# Reading an antibody interface with the flagellar protein FliT

The starting design is an antibody Fv that sits against a largely helical surface of its target, the flagellar protein FliT from Salinicola.

Target sequence: MTSGSPVIDQYHQLLEVSTQMLGLAREQQWDALVQCEAGYLVSLQRVKSLDREQSLNGSEREQKRDLLERILEQDAETRRMLESRREELSHLIGSSRRQQALGQAYQAGRGSIASRLRAVPTDERP

Starting design: VH: QVQLVQSGAEVKKPGASVKVSCKAFGYSFTYYTIHWVRQAPGQGLEWVGWILPADGVSNYAQKFQGRVTMTRDTSISTAYMELSRLRSDDTAVYYCARKNPMIRALDIWGQGTMVTVSS VL: DIQMTQSPSSVSASVGDRVTIACRASESIDNDLNWYQQRPGKAPQLLIYAASSLQSGVPSRFSGSGSGTDFTLTINSLQPEDFATYYCQQSYRSRLTFGGGTKLEIK

Structure prediction before any mutation:
Amino acid sequence: MTSGSPVIDQYHQLLEVSTQMLGLAREQQWDALVQCEAGYLVSLQRVKSLDREQSLNGSEREQKRDLLERILEQDAETRRMLESRREELSHLIGSSRRQQALGQAYQAGRGSIASRLRAVPTDERP
Amino acid sequence: QVQLVQSGAEVKKPGASVKVSCKAFGYSFTYYTIHWVRQAPGQGLEWVGWILPADGVSNYAQKFQGRVTMTRDTSISTAYMELSRLRSDDTAVYYCARKNPMIRALDIWGQGTMVTVSS
Amino acid sequence: DIQMTQSPSSVSASVGDRVTIACRASESIDNDLNWYQQRPGKAPQLLIYAASSLQSGVPSRFSGSGSGTDFTLTINSLQPEDFATYYCQQSYRSRLTFGGGTKLEIK
Repeated sequence: MTSGSPVIDQYHQLLEVSTQMLGLAREQQWDALVQCEAGYLVSLQRVKSLDREQSLNGSEREQKRDLLERILEQDAETRRMLESRREELSHLIGSSRRQQALGQAYQAGRGSIASRLRAVPTDERP
Repeated sequence: QVQLVQSGAEVKKPGASVKVSCKAFGYSFTYYTIHWVRQAPGQGLEWVGWILPADGVSNYAQKFQGRVTMTRDTSISTAYMELSRLRSDDTAVYYCARKNPMIRALDIWGQGTMVTVSS
Repeated sequence: DIQMTQSPSSVSASVGDRVTIACRASESIDNDLNWYQQRPGKAPQLLIYAASSLQSGVPSRFSGSGSGTDFTLTINSLQPEDFATYYCQQSYRSRLTFGGGTKLEIK
């Protein structure tokens, strides 16, 4: 009569959080994305618990497979964006350290910028 | 401001259809489910269904299966609810609301659209 | 679907009173219980989520408690703007259901 299975409902709610997380990653709202992780973990724990304890019929197994495929695809995309963000930050930190070293060289002795830059390790990653 | 703005009041005859719109402002429309909730005069809140704008997947309350269709246009951040074969007991205010999946609650509501079905 | 039962259906109280509204779910919903306030002629507004967490901007005189099947909304020291209808709503299932509402009227 109703949509029924608690397991399927919880997979659906996990998809909702995964979808929200993907959207926040696409909009580069990284702080908000991190805050969604708690809701994701709660949903995931509920899914794991219910899934371990319940048998699914053929229709329910098909629904689970479809939902899980979508969740895994979205999570993989979100992870790719997070890794790209981490690489971007690593590059910016390296550039900031080089810019700080250059500024200090100008103040400390008016030495050659090229000399100071050769002494500071650079993060070559984009 | 984060808000949902709905289309204006409608008067319909029995047997007709109505399509109510719900336009989102100030947040990423595509990634939050939109829920539709109705309230007949002097009555409580009744859940109609939800749609996820990202993929258009929807789920409807059993009593509306076969009469309700929820759609969206992500290019204008607008969700729609269409109810067909209207009856006088479909007279109600129809609300759209955003569900925040982190807190599992309807945290933003539209102003409501009055739909009156009378002969 | 999960049935939500609110009691009482209405209550009369005076400014300054303490009011308690009950909500019961037909099966365990953990803490996935929300409370909404609806003033006459207005859309509902979220007050409390996850049974006991106050939504941003909600006065501290509102509190929620409970888990499983039995939940309570408490309003301490009623103010004139608190005279409204209150709804509980479960989010344990993606198919949401509301309680029947509790109308809080001035005595």

Numbering is sequential along each chain, with no antibody scheme applied. Heavy-chain K99 and D55 form salt bridges with target E16 and R70, respectively, while light-chain D30 and D32 both pair with target R46. All structures and binding changes here come from computer modelling, not measurement.

## 1. Heavy-chain T33G

Problem: Heavy-chain T33 rests against target E16. What would you expect T33G to do to binding, if anything?

Solution: Probably nothing, according to the prediction. Glycine only grazes E16, but hydrogen bonds appear elsewhere to target Q20 and R26, which may compensate. The starting design stays.

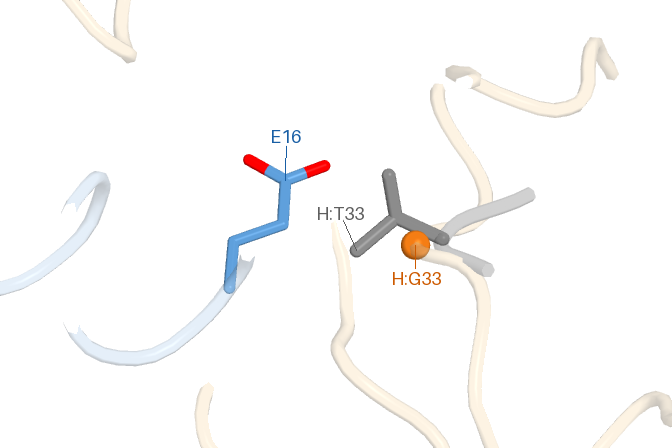
Heavy-chain T33G beside target E16, with the old side chain gray, the new one orange and target residues blue. In every panel, a dashed line is a polar contact in that particular model; some don't hold up in repeat predictions, and the text doesn't count them.

## 2. Light-chain D32S+S91D

Problem: Light-chain D32 pairs with target R46, and the light-chain S91 backbone hydrogen-bonds to target Q13. Would D32S+S91D hurt binding?

Solution: Yes, it is predicted to hurt, and the pair is dropped. No reliable pose emerges. Removing a charge partner of R46 could matter, but neither mutation is isolated.

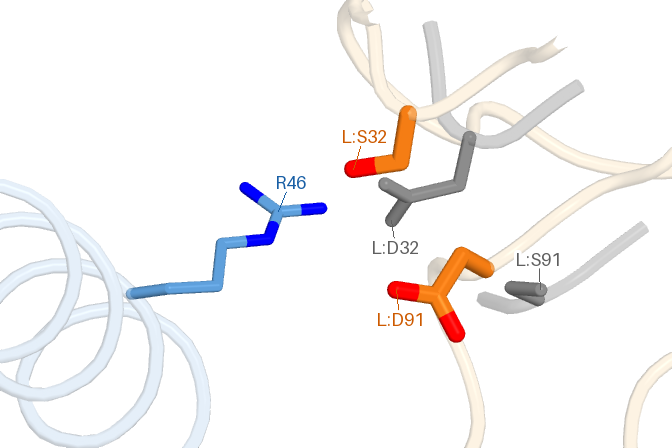
Light-chain D32S+S91D with target R46.

## 3. Heavy-chain M102Y

Problem: Heavy-chain M102 lies against target Q35 and C36. Does binding go down after M102Y?

Solution: Yes, predicted binding goes down, so methionine stays. The complex is too uncertain to read contacts from, though a rigid ring may fit less easily than a flexible chain.

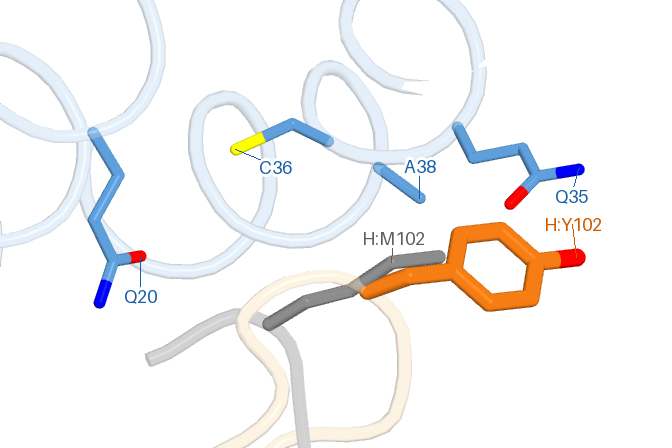
Heavy-chain M102Y with target Q20, Q35, C36 and A38.

## 4. Heavy-chain D55N+M102Y

Problem: Heavy-chain D55 pairs with target R70, and heavy-chain M102 touches target Q35 and C36. What does D55N+M102Y do to affinity?

Solution: It lowers predicted affinity sharply, and neither mutation is kept. The drop exceeds that of M102Y alone, suggesting an added cost from D55N, but there is no dependable pose to explain it.

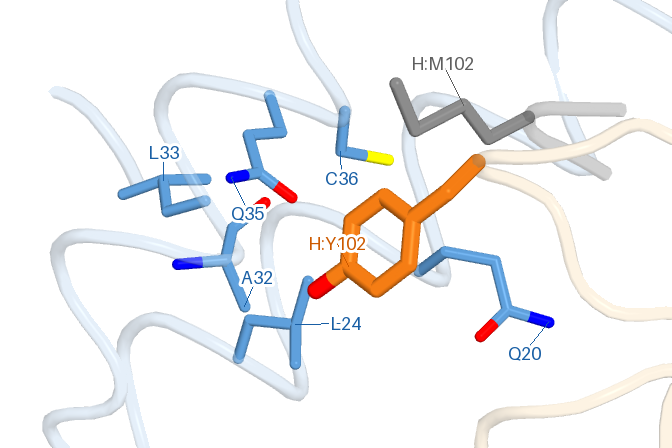
Heavy-chain M102Y with target Q20, L24, A32, L33, Q35 and C36.

## 5. Heavy-chain R104K

Problem: Heavy-chain R104 hydrogen-bonds to target Q10, Q13 and S43, close to the like charge of target R46. True or false: R104K makes a weaker binder.

Solution: False, it is predicted to bind far more strongly, and becomes the best design so far. Lysine keeps only the Q13 bond and remains near R46, while light-chain Y92 loses its backbone bond to target Q10. These contacts do not explain the gain; perhaps a smaller charged group is easier to accommodate beside R46.

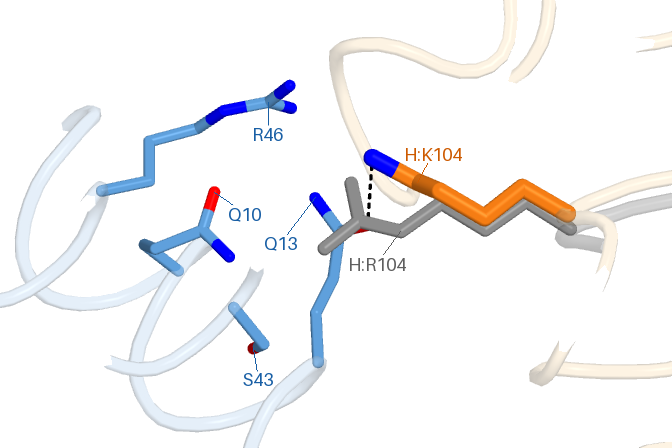
Heavy-chain R104K with target Q10, Q13, S43 and R46.

## 6. Light-chain D30Y

Problem: Light-chain D30 forms a salt bridge with target R46. Is D30Y a help, a hindrance or neither?

Solution: A predicted hindrance, so aspartate stays. Tyrosine merely brushes target L50, and light-chain Y92 trades its packing against target R46 for target P6. Backbone bonds gained to target Q10 and Q13 apparently cannot replace the salt bridge.

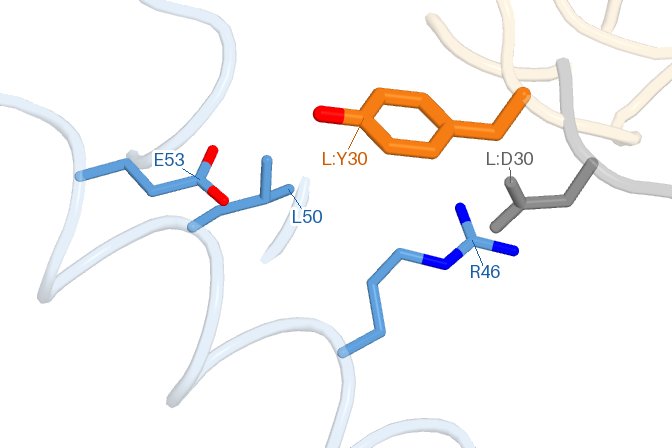
Light-chain D30Y with target R46, L50 and E53.

## 7. Heavy-chain A54T+V57K

Problem: Heavy-chain A54 grazes target T19, and heavy-chain V57 just reaches target H12 and R70. What would you expect from A54T+V57K?

Solution: Binding is predicted to strengthen, and both mutations join R104K. Threonine settles against T19, while lysine makes no lasting contact. Heavy-chain N100 and M102 gain hydrogen bonds to target Q20, as heavy-chain Y32 and T33 lose theirs to target Q20 and E16. Fuller packing at T19 may help, but credit cannot be divided between the mutations.

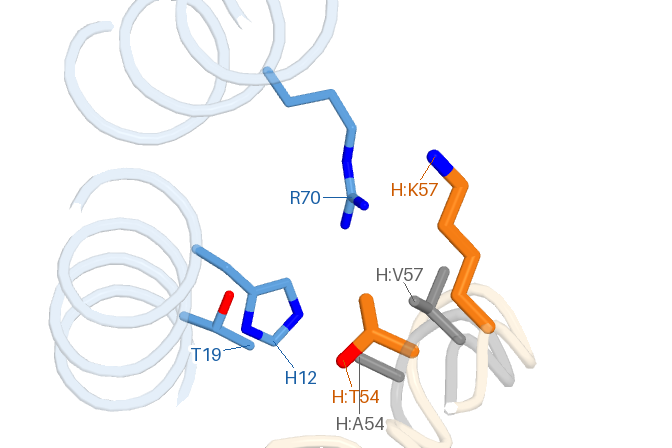
Heavy-chain A54T+V57K with target H12, T19 and R70.

## 8. Heavy-chain M102F

Problem: Heavy-chain M102 now touches target C36 and bonds through its backbone to target Q20. Would M102F hurt binding?

Solution: Yes, it is predicted to hurt badly, and is discarded. Phenylalanine still meets C36, but the Q20 bonds from this position and heavy-chain N100 both vanish. As with tyrosine, an aromatic ring seems to fit poorly, possibly displacing the loop.

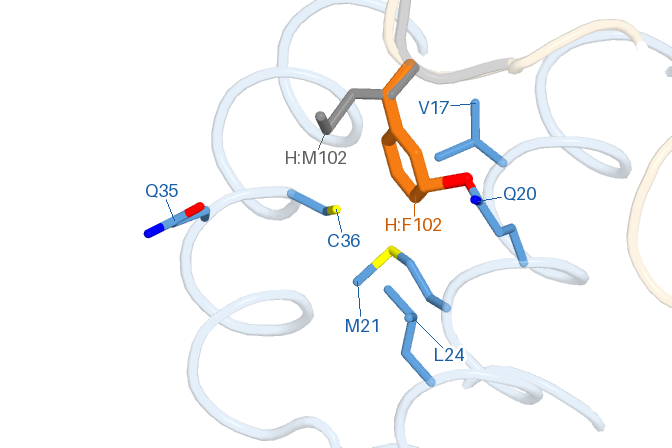
Heavy-chain M102F with target V17, Q20, M21, L24, Q35 and C36.

## 9. Heavy-chain Y31H

Problem: Heavy-chain Y31 covers target T19, L22 and G23 and hydrogen-bonds to target R26. Does binding go down after Y31H?

Solution: Yes, modelled binding falls, so tyrosine remains. Histidine lies against target G23 and E27 instead, and heavy-chain N100 and M102 lose their bonds to target Q20. That indirect loss may matter more than tyrosine's own contacts.

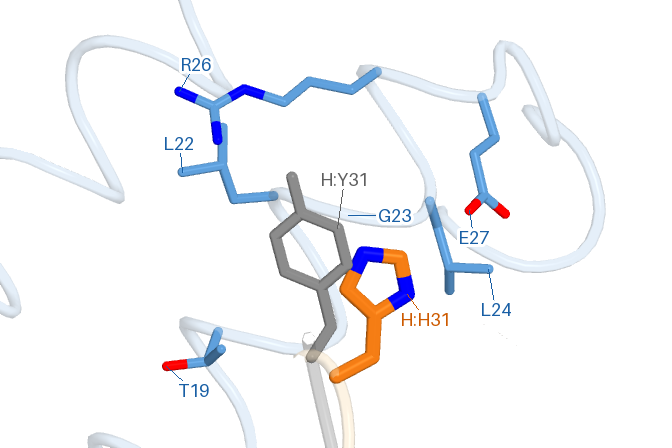
Heavy-chain Y31H with target T19, L22, G23, L24, R26 and E27.

## 10. Heavy-chain Y31S + light-chain R93S

Problem: Heavy-chain Y31 contacts target T19, L22, G23 and R26, while light-chain R93 leans on target D9. What does Y31S+R93S do to affinity?

Solution: Nothing meaningful; predicted affinity holds steady, and neither mutation is kept. Both serines make only glancing contact. Heavy-chain T54 gains a hydrogen bond to target R70, perhaps offsetting one lost between heavy-chain S28 and target E27. Neither large side chain appears essential.

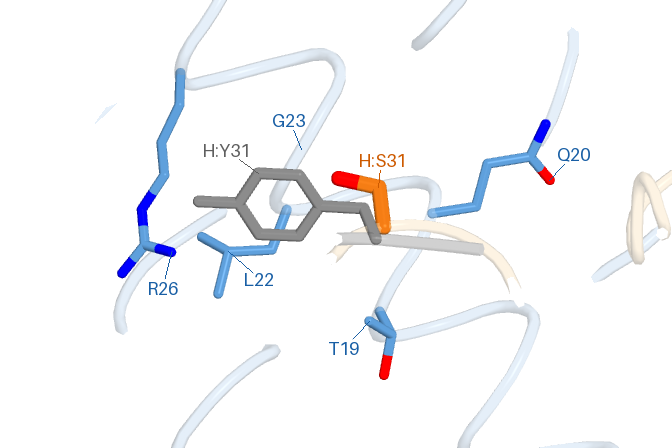
Heavy-chain Y31S with target T19, Q20, L22, G23 and R26.

## 11. Heavy-chain Y31D

Problem: Heavy-chain Y31 still contacts target T19, L22, G23 and R26. True or false: Y31D makes a weaker binder.

Solution: False; computed binding barely shifts, and the best design so far stands. Aspartate touches G23, near the like charge of target E27. Unlike histidine, it leaves the bonds to target Q20 intact, which may explain why it is tolerated.

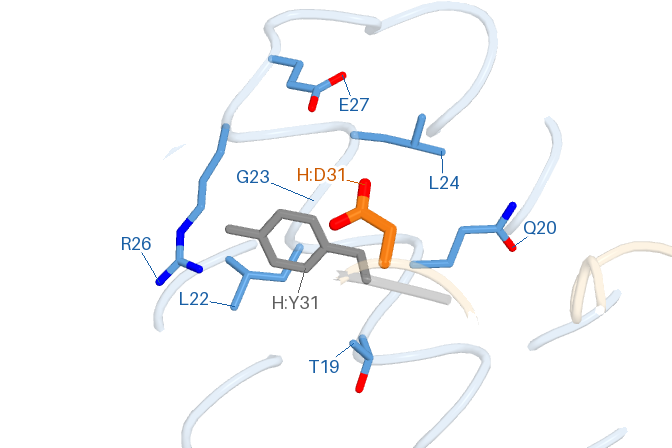
Heavy-chain Y31D with target residues including T19, Q20, G23, R26 and E27.

## 12. Heavy-chain P101M

Problem: Heavy-chain P101 sits against target E16, V17 and Q20. What is your verdict on P101M: help, hindrance or neither?

Solution: A predicted help, and it is carried forward. Methionine keeps the E16 and V17 contacts and takes over the backbone bond to Q20 from heavy-chain M102. Heavy-chain T33 regains its bond to E16. Replacing proline frees a backbone NH and relaxes the loop, which plausibly improves its fit against the helix.

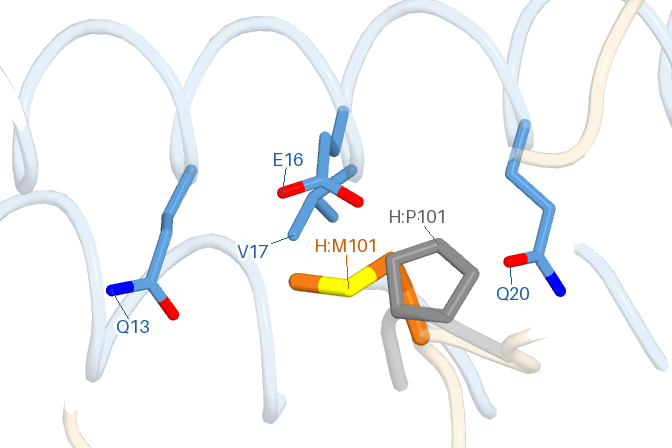
Heavy-chain P101M with target Q13, E16, V17 and Q20.

## 13. Heavy-chain M102I

Problem: Heavy-chain M102 rests on target Q35 and C36. What would you expect M102I to do?

Solution: Probably nothing; predicted binding is similar, and methionine stays. Isoleucine keeps both contacts and adds target A32, while light-chain Y92 loses a backbone bond to target Q10. This site seems to accept aliphatic chains more readily than rings.

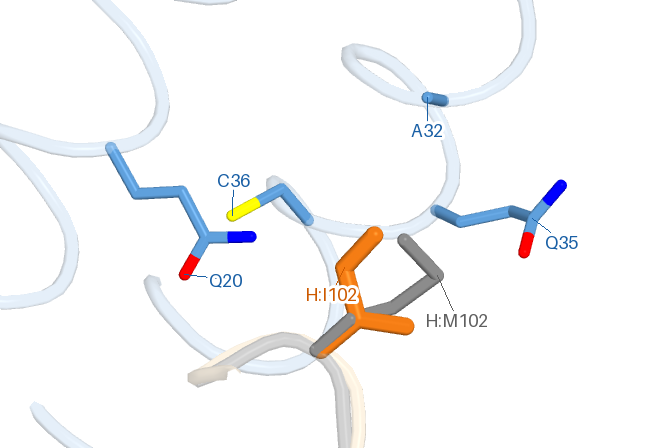
Heavy-chain M102I with target Q20, A32, Q35 and C36.

## 14. Heavy-chain D55Q

Problem: Heavy-chain D55 presses against target R70 and forms a salt bridge with it. Would D55Q hurt binding?

Solution: No, no real effect is predicted, and aspartate is retained. Glutamine loses the salt bridge but still lies against R70, suggesting that the charge is dispensable in this design.

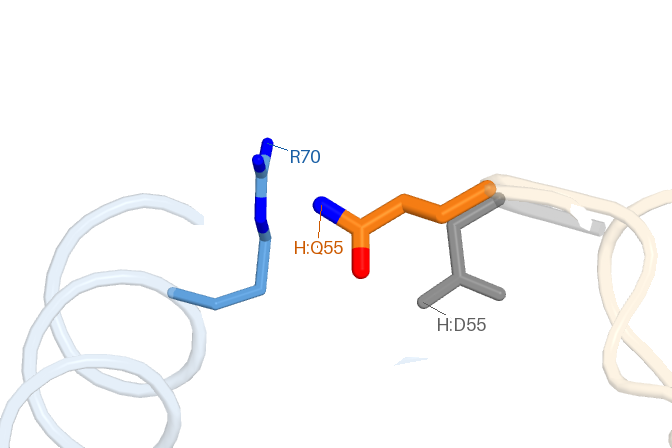
Heavy-chain D55Q with target R70.

## 15. Light-chain Y92N

Problem: Light-chain Y92 touches target R46 and makes backbone bonds to target Q10 and Q13. Does binding go down after Y92N?

Solution: No, predicted binding stays level, and tyrosine is kept. Asparagine holds only the Q13 bond, and light-chain R95 loses contact with target S3. The lost contacts seem to contribute little.

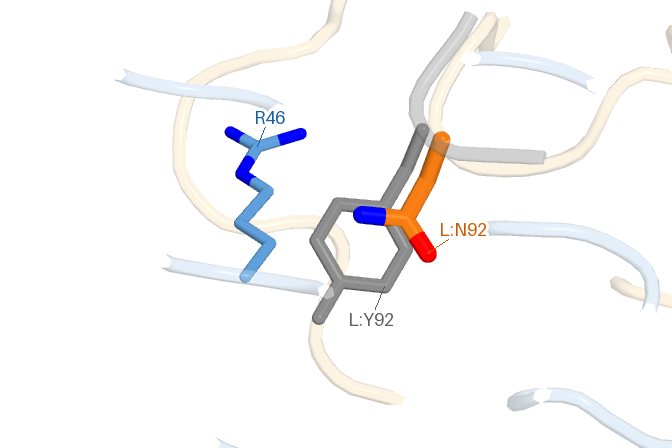
Light-chain Y92N with target R46.

## What FliT wants from a binder

The best design overall is variant 12, carrying heavy-chain A54T+V57K+P101M+R104K. Its interface is modelled with confidence, and it is predicted to bind far better than the start.

Final design: VH: QVQLVQSGAEVKKPGASVKVSCKAFGYSFTYYTIHWVRQAPGQGLEWVGWILPTDGKSNYAQKFQGRVTMTRDTSISTAYMELSRLRSDDTAVYYCARKNMMIKALDIWGQGTMVTVSS VL: DIQMTQSPSSVSASVGDRVTIACRASESIDNDLNWYQQRPGKAPQLLIYAASSLQSGVPSRFSGSGSGTDFTLTINSLQPEDFATYYCQQSYRSRLTFGGGTKLEIK

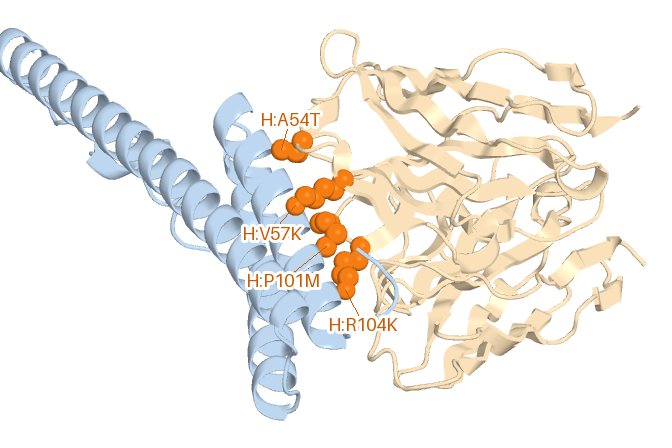
The whole final complex, with the target pale blue, the binder pale orange and side chains that differ from the start as orange spheres.

The predictions favor a heavy-chain CDR3 fitted closely to target Q13, E16, V17 and Q20. In that loop, K99 supplies a salt bridge and N100 a hydrogen bond. Methionine is preferred to proline at 101, and lysine strongly to arginine at 104. Heavy-chain 102 suits methionine or isoleucine against target Q35 and C36.

Around this core, they favor acidic light-chain residues 30 and 32 facing target R46, with clearer evidence for 30, and heavy-chain T54 and K57 taken together. There is more latitude at light-chain 92 and 93 and at heavy-chain 31 and 55.

The modelled results argue against aromatic rings at heavy-chain 102, histidine at heavy-chain 31 and possibly asparagine at heavy-chain 55. They also suggest avoiding mutations that remove an acidic partner of target R46 or break the CDR3 hydrogen bonds to target Q20.